The surface this nanobody covers is a mostly helical patch on a DUF721 domain-containing protein from a Saprospirales bacterium. Methionine, isoleucine and leucine side chains make much of it hydrophobic, with polar and charged groups set among them.

The target sequence is MMFKKSNEQKLGDILKQFSSKRKIKPGYDQYRVKKWWHENMGGMINEQTSGIYLKHKALYISVSSASLRSELNMSRDALREKINRELDGEVVEKIIVR

The starting nanobody, a 124-residue VHH, is QVQLVESGGGLVQPGGSLRLSCAASGFTDYIYQMAWFRQAPGKEREGVSWLRNLLDRTTYVDSVKDRFTISRHNANNTVYLQMNMLKPEDTAIYYCAAKVDVRSSRREEDYNYWGQGTQVTVSS

Predicted structure:
């Protein structure tokens, strides 16, 4: 009989490694938020976004349009909730629009 | 330079479906909201469906709710209106419109840009 527990432990260790890297590495979260923004905001918003930066769970969004800046400020909570849900974690605590 | 171009109109039997498209180009400002309006012969233009660009929030006039679906292409500035279970009273010229000012109004006078329209005719 083969040692099935050894294979399951190996898979479990791999999954823990991926999870730990994701939770421990702020650069990975920064990458994931920037990728999410690019994929979900559409061409118009991306063209007017000059910066996406995540530091200490504060997401800084720089945009070139006053109208977009105003709408982002009105939608901060909805945006934060969507990002965290789709990235499966408390990646963003606060949104600052510039 | 700024253009909205509608397409997808035509003649369809009652109960049928059509999908309208609106391609937006030449914009240098943020588009806050896209909308479809329609005007039947001899009537005033009325709103049909609205799409807030941020987070894709949608609204419909009651008469088309559950039959029409507004959506957008993720990669570009194209908006669609999927029209199902079409009725003769849906016969109209359909216009695409865009609003760049951040205001919650859905009235046509608050829309900055308009397409030339596409005819939808629902008839046996």
């Amino acid at each position: 009989m083969m040692f099935k527990k050894s294979n399951e432990q190996k898979l479990g260790d791999i999954l823990k490694q991926f999870s730990s890297k994701r939770k421990i590495k702020p650069g990975y979260d920064q990458y994931r938020v920037k990728k999410w923004w690019h994929e979900n905001m559409g061409g118009m918003i991306n063209e007017q976004t000059s910066g996406i930066y995540l530091k200490h769970k504060a997401l800084y969004i720089s945009v070139s349009s006053a109208s977009l800046r105003s709408e982002l400020n009105m939608s901060r909570d909805a945006l934060r909730e969507k990002i965290n849900r789709e990235l499966d974690g408390e990646v963003v605590e606060k949104i600052i629009v510039r | 330079q700024v253009q909205l171009v509608e397409s997808g109109g035509g003649l369809v039997q009652p109960g049928g479906s059509l999908r309208l498209s609106c391609a937006a180009s030449g914009f240098t400002d943020y588009i806050y909201q896209m909308a479809w309006f329609r005007q039947a012969p001899g009537k005033e233009r009325e709103g049909v469906s609205w799409l807030r660009n941020l987070l894709d929030r949608t609204t419909y006039v009651d008469s088309v709710k559950d039959r029409f679906t507004i959506s957008r292409h993720n990669a570009n500035n194209t908006v669609y209106l999927q029209m199902n279970m079409l009725k003769p009273e849906d016969t109209a010229i359909y216009y695409c419109a865009a609003k760049v000012d951040v205001r919650s109004s859905r009235r046509e006078e608050d829309y900055n840009y308009w397409g030339q329209g596409t005819q939808v005719t629902v008839s046996s």

Numbering runs sequentially along each chain rather than following an antibody scheme, and all mutations are in the binder. Every structure and binding effect described here is computed, and none comes from a laboratory test.

At the start, the binder's CDR1 lies across the target's Met44, Ile45 and Gln48, with its Tyr30 also reaching target Ser67, Leu68 and Glu71. In CDR2, Arg52 forms a salt bridge with that glutamate, while Leu54 and Leu55 cover neighbouring hydrophobic surface. CDR3 contributes Val102. This design is the first incumbent, the best so far, from which each variant is made and against which it is judged.

Tyr30→Gly/Ser104→Arg/Asn112→Ala is predicted to diminish binding sharply. No reliable pose emerges. The two CDR3 positions had no lasting hold on the target, whereas Tyr30 lay against its Ile45, Ser67 and Leu68 and hydrogen-bonded to its Glu71. Glycine can do none of this, making the missing ring the likeliest cause, though it is not tested alone.

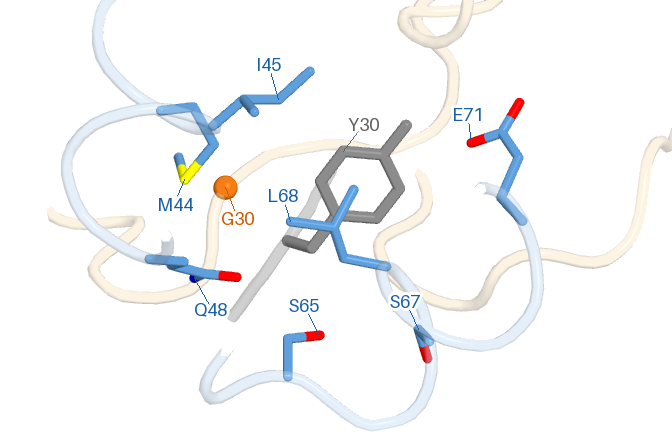
Tyr30→Gly overlaid on the earlier pose near target Ile45, Leu68 and Glu71, with the old side chain in gray, the new in orange and target residues in blue. Dashes in these pictures mark polar contacts in a single prediction; a bond that most other predictions lack is treated as absent in the text.

Asp29→Pro/Leu54→Phe/Leu55→Val also brings a large predicted loss, and the complex cannot be placed with confidence. Binder Leu54 sat among the target's Met41, Ile45, Glu71 and Leu72, and Leu55 against its Ala78, Leu79 and Lys82. Phenylalanine may be too bulky and valine too short, while proline could distort the backbone that bonded to target Gln48.

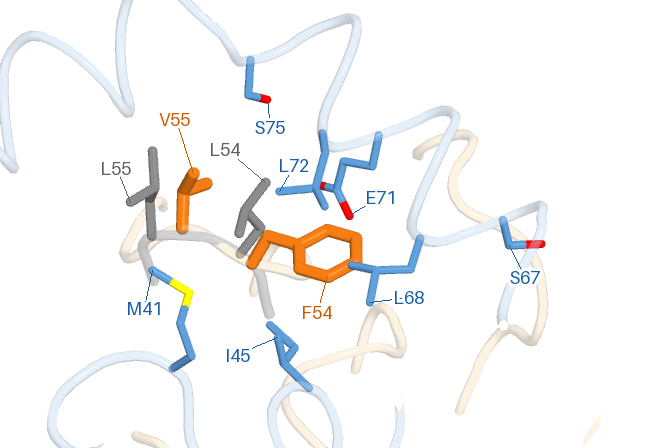
Leu54→Phe/Leu55→Val overlaid on the earlier pose, with target Met41, Ile45, Leu72 and Ser75.

Asp29→Gly/Arg57→Ile is predicted to boost binding, and this variant becomes the incumbent. Glycine keeps the backbone hydrogen bond to target Gln48, and binder Phe27 gains contact with target Glu47. In CDR2, Arg57 only grazed target Ala78, and isoleucine makes no lasting contact. Glycine's flexibility may let CDR1 settle more comfortably, but the two mutations share the credit.

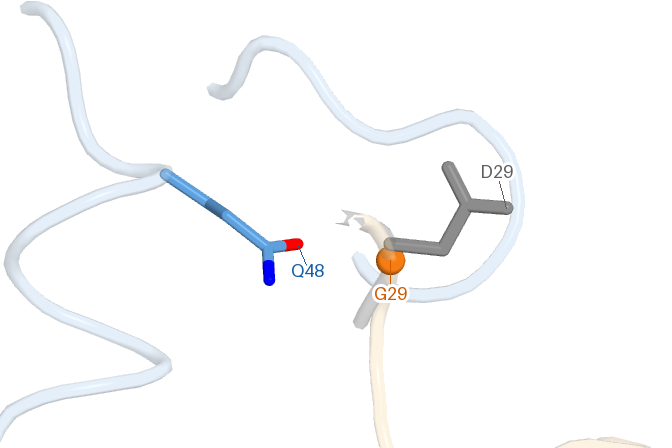
Asp29→Gly beside target Gln48.

With Gly29→Tyr/Tyr30→Phe/Leu55→Met, predicted binding falls steeply and the pose becomes uncertain. The variant puts a ring where the binder's backbone met target Gln48, removes the hydroxyl available to target Glu71, and places a more flexible chain by target Ala78 and Leu79. Any of these could contribute.

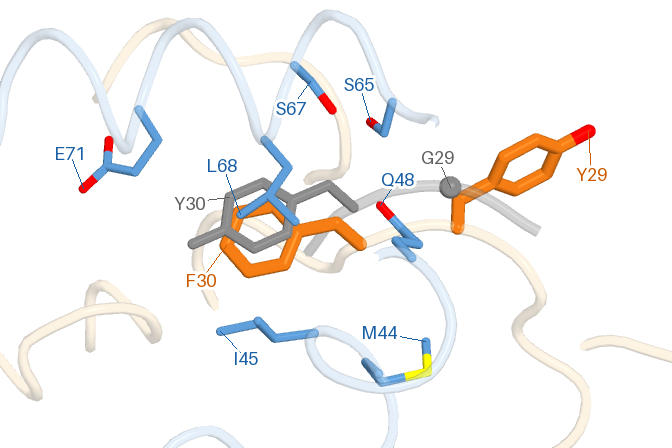
Tyr30→Phe/Gly29→Tyr with target Met44, Gln48, Leu68 and Glu71.

Leu54→Asn/Leu55→Asp/Val102→Ala is expected to diminish binding greatly, leaving no dependable model of the complex. The binder's leucines covered target Met41, Leu72, Ala78 and Leu79, which offer polar replacements little to bond with. Alanine also shortens the CDR3 side chain that met target Ser67 and Glu71. Lost hydrophobic burial is a reasonable explanation.

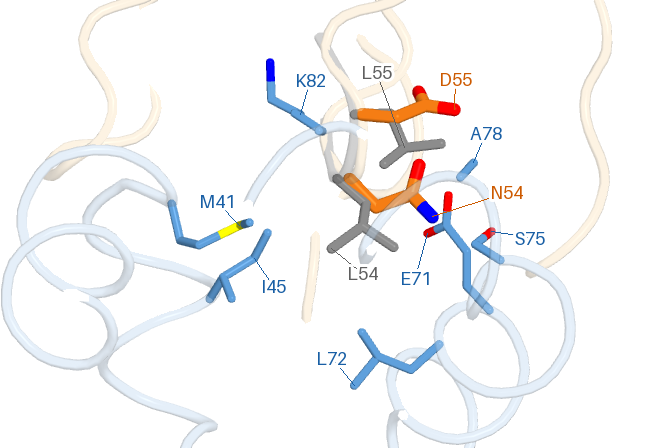
Leu54→Asn/Leu55→Asp overlaid on the earlier pose, near target Met41, Leu72, Ala78 and Lys82.

For Tyr30→Gln/Ile31→Val/Arg52→Met, the prediction is again far weaker binding, without a settled pose. Glutamine can form hydrogen bonds but lacks tyrosine's broad face, valine offers target Met44 less surface than isoleucine, and methionine cannot form a salt bridge. Disturbing both polar partners of target Glu71 together is probably costly.

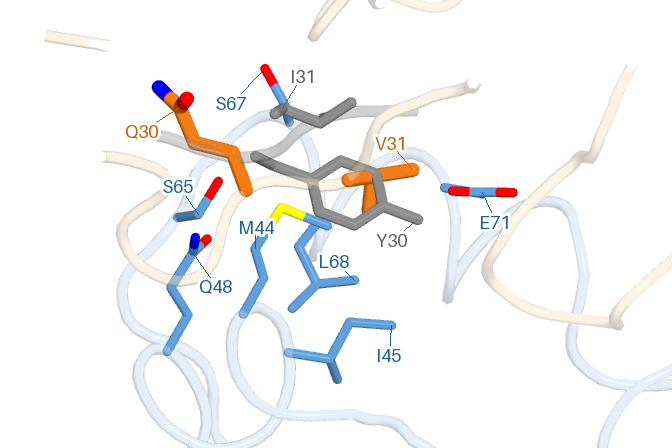
Tyr30→Gln/Ile31→Val overlaid on the earlier pose, with target Met44, Ile45 and Glu71.

Gly29→Phe/Tyr30→Trp/Tyr32→Phe is predicted to diminish binding severely. Tryptophan still hydrogen-bonds to target Glu71 and trades contact with target Ser67 for Met44, while binder Phe32 rests on the glutamate as tyrosine did. However, Phe29 loses the backbone bond to target Gln48, and binder Phe27 leaves target Glu47. The added bulk may keep CDR1 from seating properly.

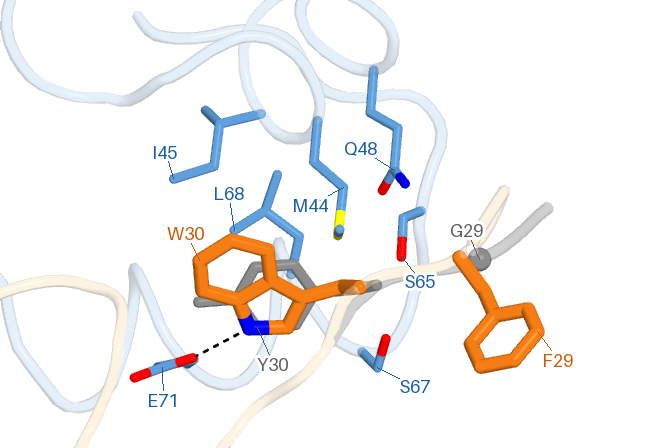
Tyr30→Trp/Gly29→Phe among target Met44, Ile45, Gln48 and Glu71.

Asn53→Ile/Val102→Asn diminishes predicted binding clearly, though not drastically. Isoleucine turns a glancing CDR2 contact into a firmer one with target Ile45. Asn102 keeps target Ser67 and bonds to Ser70, but gives up Glu71. In CDR1, the backbone bond to target Gln48 passes from Gly29 to Thr28, and Phe27 and Tyr30 lose contact with target Glu47 and Ser67 respectively. The gains apparently fail to repay these losses.

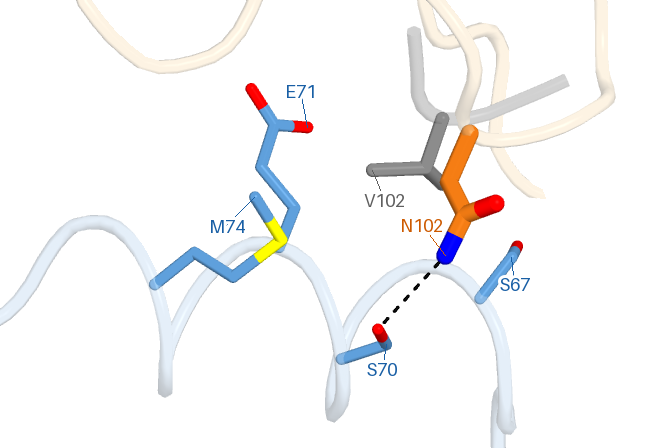
Val102→Asn with target Ser67, Ser70, Glu71 and Met74.

A large drop in predicted binding follows Gly29→His/Arg52→Lys/Leu54→Ile. Histidine merely brushes target Gln48, and lysine, despite its charge, fails here to keep the salt bridge to target Glu71. Ile54 retains leucine's contacts and adds target Ile45. The lost polar links are the most visible explanation, although isoleucine's different shape may matter too.

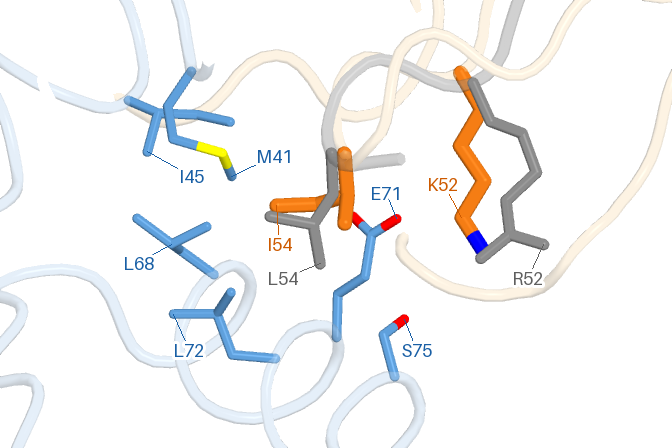
Leu54→Ile/Arg52→Lys near target Met41, Ile45, Glu71 and Leu72.

Asn53→Phe/Leu55→Lys is predicted to diminish binding heavily, and no trustworthy pose remains. Binder Asn53 only skimmed target Met44 and Ile45, and there may be no room there for a ring. Lysine brings a charge to the hydrophobic spot at target Ala78 and Leu79, where nearby Lys82 could also repel it.

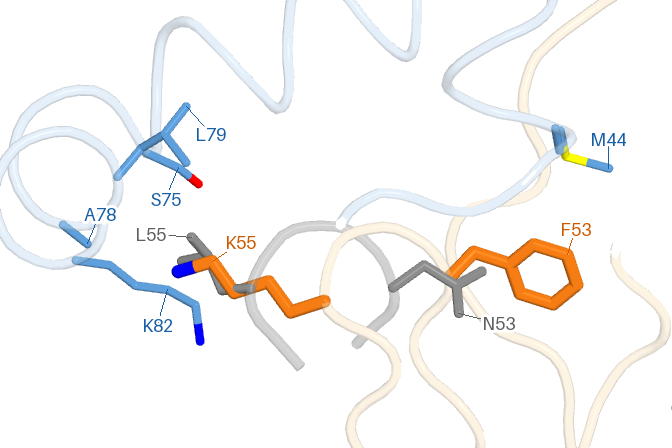
Leu55→Lys/Asn53→Phe with target Met44, Ala78, Leu79 and Lys82.

Gly29→Asp/Leu54→Ile/Lys99→Gly comes out far weaker in the prediction. Ile54 meets the same target residues as leucine, and CDR3 position 99 has no lasting contact before or after. Yet Asp29 no longer bonds to target Gln48, and binder Tyr30 loses its hydrogen bond to target Glu71. Aspartate made the Gln48 bond in the starting design, so its failure here probably depends on the surrounding mutations.

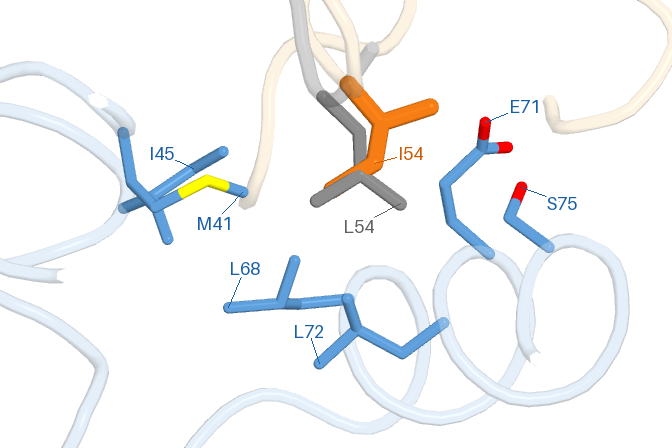
Leu54→Ile among target Met41, Leu68, Glu71 and Leu72.

Phe27→Thr/Tyr32→Phe/Asn53→Leu is predicted to boost binding, and it replaces the incumbent with all three mutations carried forward. Thr27 gives up the ring's contacts with target Met44 and Glu47, so these are evidently dispensable. Phe32 still rests on target Glu71, Leu53 touches target Met44 and Ile45 as lightly as asparagine did, and binder Leu54 gains Ile45. The contacts do not fully explain the improvement or show which mutation drives it.

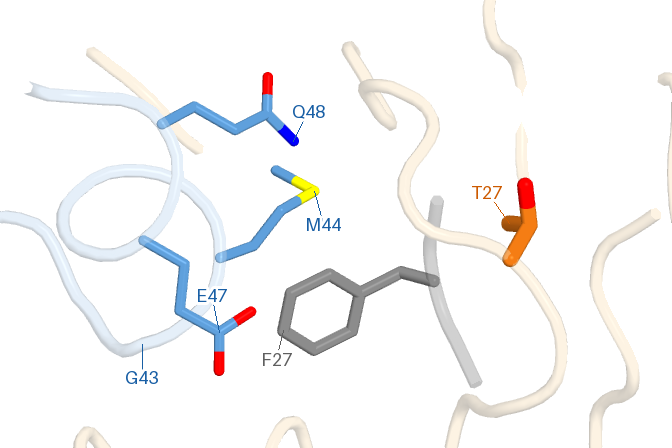
Phe27→Thr beside target Gly43, Met44, Glu47 and Gln48.

Gly29→Asp/Leu53→Asn/Leu54→Ile is computed to diminish binding by a wide margin. Aspartate again loses the backbone bond to target Gln48, and position 53 remains at the fringe of the interface. Ile54 trades target Ile45 for Met41 and Leu68. Every variant carrying Ile54 has also replaced Gly29, so their effects cannot be separated.

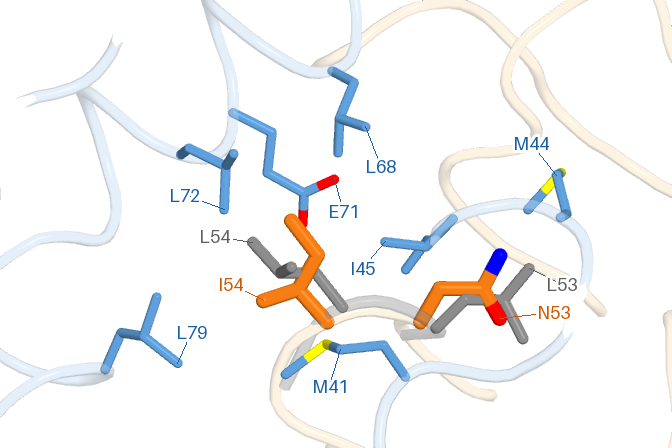
Leu54→Ile/Leu53→Asn with target Met41, Ile45, Leu68 and Leu72.

Tyr30→Thr/Arg52→Lys leads to a steep predicted decline. In the incumbent, Tyr30 spans target Met44, Ser67 and Leu68 and bonds to Glu71, while threonine hardly reaches Met44. Lysine does form the salt bridge this time, but the pose shifts. Binder Val102 moves onto target Met44 and Leu68, while Gly29 and Ile31 lose their holds on target Gln48 and Met44. This suggests that the tyrosine helps set the binder's orientation.

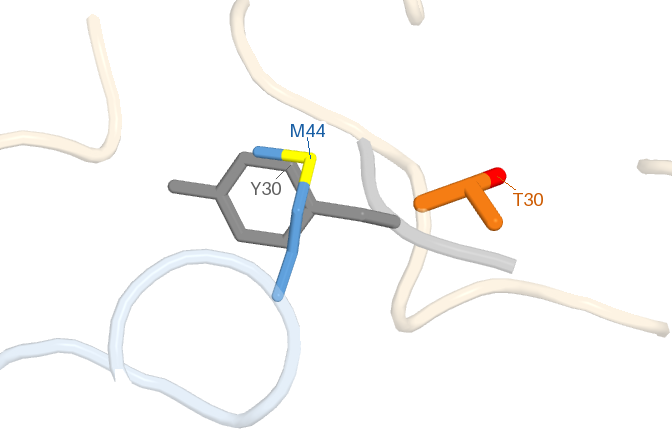
Tyr30→Thr near target Met44, with the old binder laid onto the new pose.

Gly29→Ala/Tyr30→Phe, despite its small chemical changes, is predicted to diminish binding greatly. Alanine preserves the backbone bond to target Gln48. Phenylalanine stays against target Ser67 and Leu68, but loses Met44 and touches Glu71 without hydrogen-bonding to it. The missing hydroxyl is the leading suspect, though the added methyl at position 29 is not cleared.

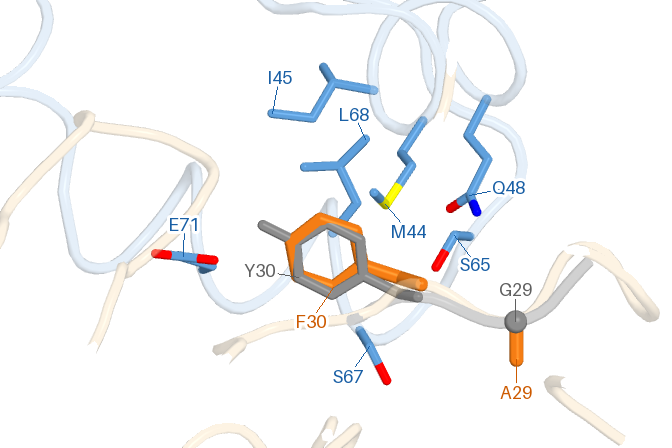
Tyr30→Phe/Gly29→Ala with target Gln48, Ser67, Leu68 and Glu71.

Under Tyr30→Leu/Arg52→Tyr/Leu53→Phe, expected binding drops sharply and the binder finds no convincing placement. Leucine cannot hydrogen-bond to target Glu71, and Tyr52 has no positive charge to pair with it. Their loss probably matters most, although a ring at position 53 may add crowding.

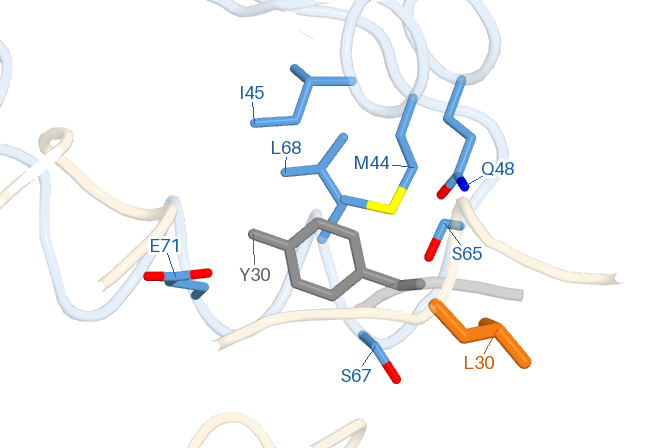
Tyr30→Leu overlaid on the earlier pose, among target Met44, Ser67, Leu68 and Glu71.

Thr28→Gln/Tyr30→His/Phe32→Arg is predicted to diminish binding substantially. Arg32 goes beyond phenylalanine's simple contact, forming a salt bridge with target Glu71 and hydrogen bonds to Gln48, Ser65 and Ser67. But His30 leaves the tyrosine's site, and Gln28 exchanges a backbone bond to target Gln48 for contact with Met44. New polar bonds, which must compete with water, seem a poor substitute for the original CDR1 fit.

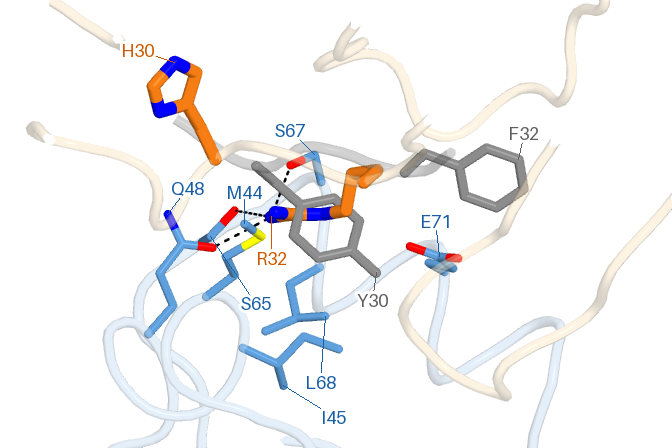
Tyr30→His/Phe32→Arg with target Gln48, Ser65, Ser67 and Glu71.

Thr28→Tyr/Phe32→Asn/Arg52→Thr likewise produces a large predicted loss. Tyr28 lies against target Met44 but drops the backbone bond to Gln48. Asn32 scarcely meets target Glu71, and Thr52 loses the salt bridge altogether. Binder Tyr30 is retained, which suggests that it cannot carry the interface without its neighbours.

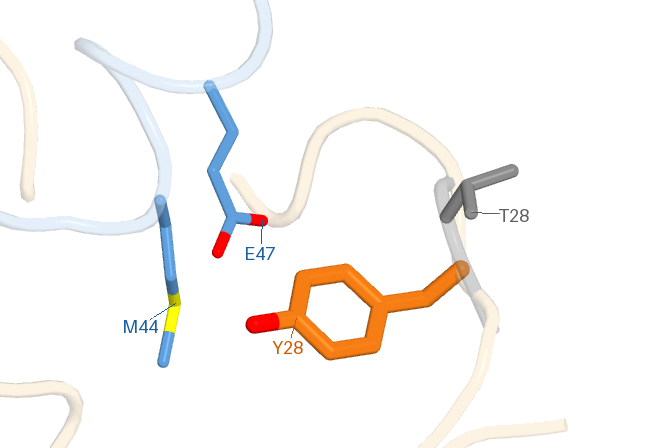
Thr28→Tyr beside target Met44 and Glu47.

The best design overall is therefore the incumbent carrying Phe27→Thr/Asp29→Gly/Tyr32→Phe/Asn53→Leu/Arg57→Ile. It is predicted to bind far better than the start, with a confidently modelled interface.

Its sequence is QVQLVESGGGLVQPGGSLRLSCAASGTTGYIFQMAWFRQAPGKEREGVSWLRLLLDITTYVDSVKDRFTISRHNANNTVYLQMNMLKPEDTAIYYCAAKVDVRSSRREEDYNYWGQGTQVTVSS

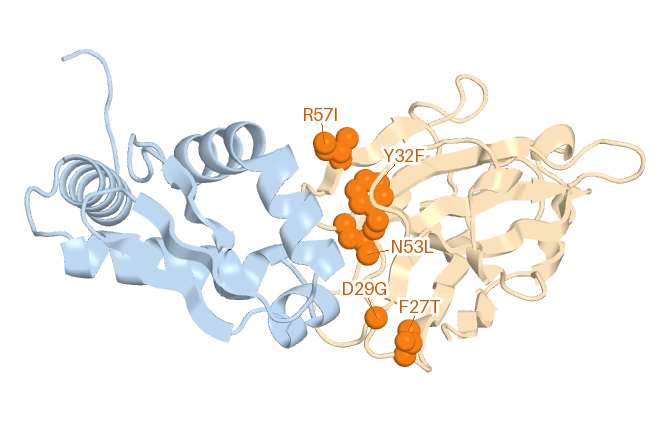
The whole final complex, with the target in pale blue, the binder in pale orange and side chains that differ from the start as orange spheres.

The predictions favor a binder organized around the target's Glu71. Binder Tyr30 hydrogen-bonds to it while covering target Met44, Ser67 and Leu68, Arg52 supplies the opposite charge, and an aromatic ring at position 32 and Val102 lie against it. Every variant replacing Tyr30 or Arg52 is predicted to be far weaker, even with conservative substitutions, although each includes other mutations.

On either side, the models favor glycine at binder position 29, where its backbone and that of Thr28 bond to target Gln48, and compact hydrophobic side chains: Ile31 against target Met44, Leu54 against Ile45 and Leu72, and Leu55 against Ala78 and Leu79. The binder's framework Arg72, Asn74 and Asn77 add hydrogen bonds to the target backbone between Glu39 and Met44, though their importance is untested. Binder positions 27, 53 and 57 make little direct contact in the final design and have accepted changes, so they look the most open to exploration.

The predictions argue against bulk at binder position 29, a ring at 53, polar or charged replacements for Leu54 and Leu55, and giving up the Tyr30 and Arg52 bonds to target Glu71 in exchange for contacts elsewhere.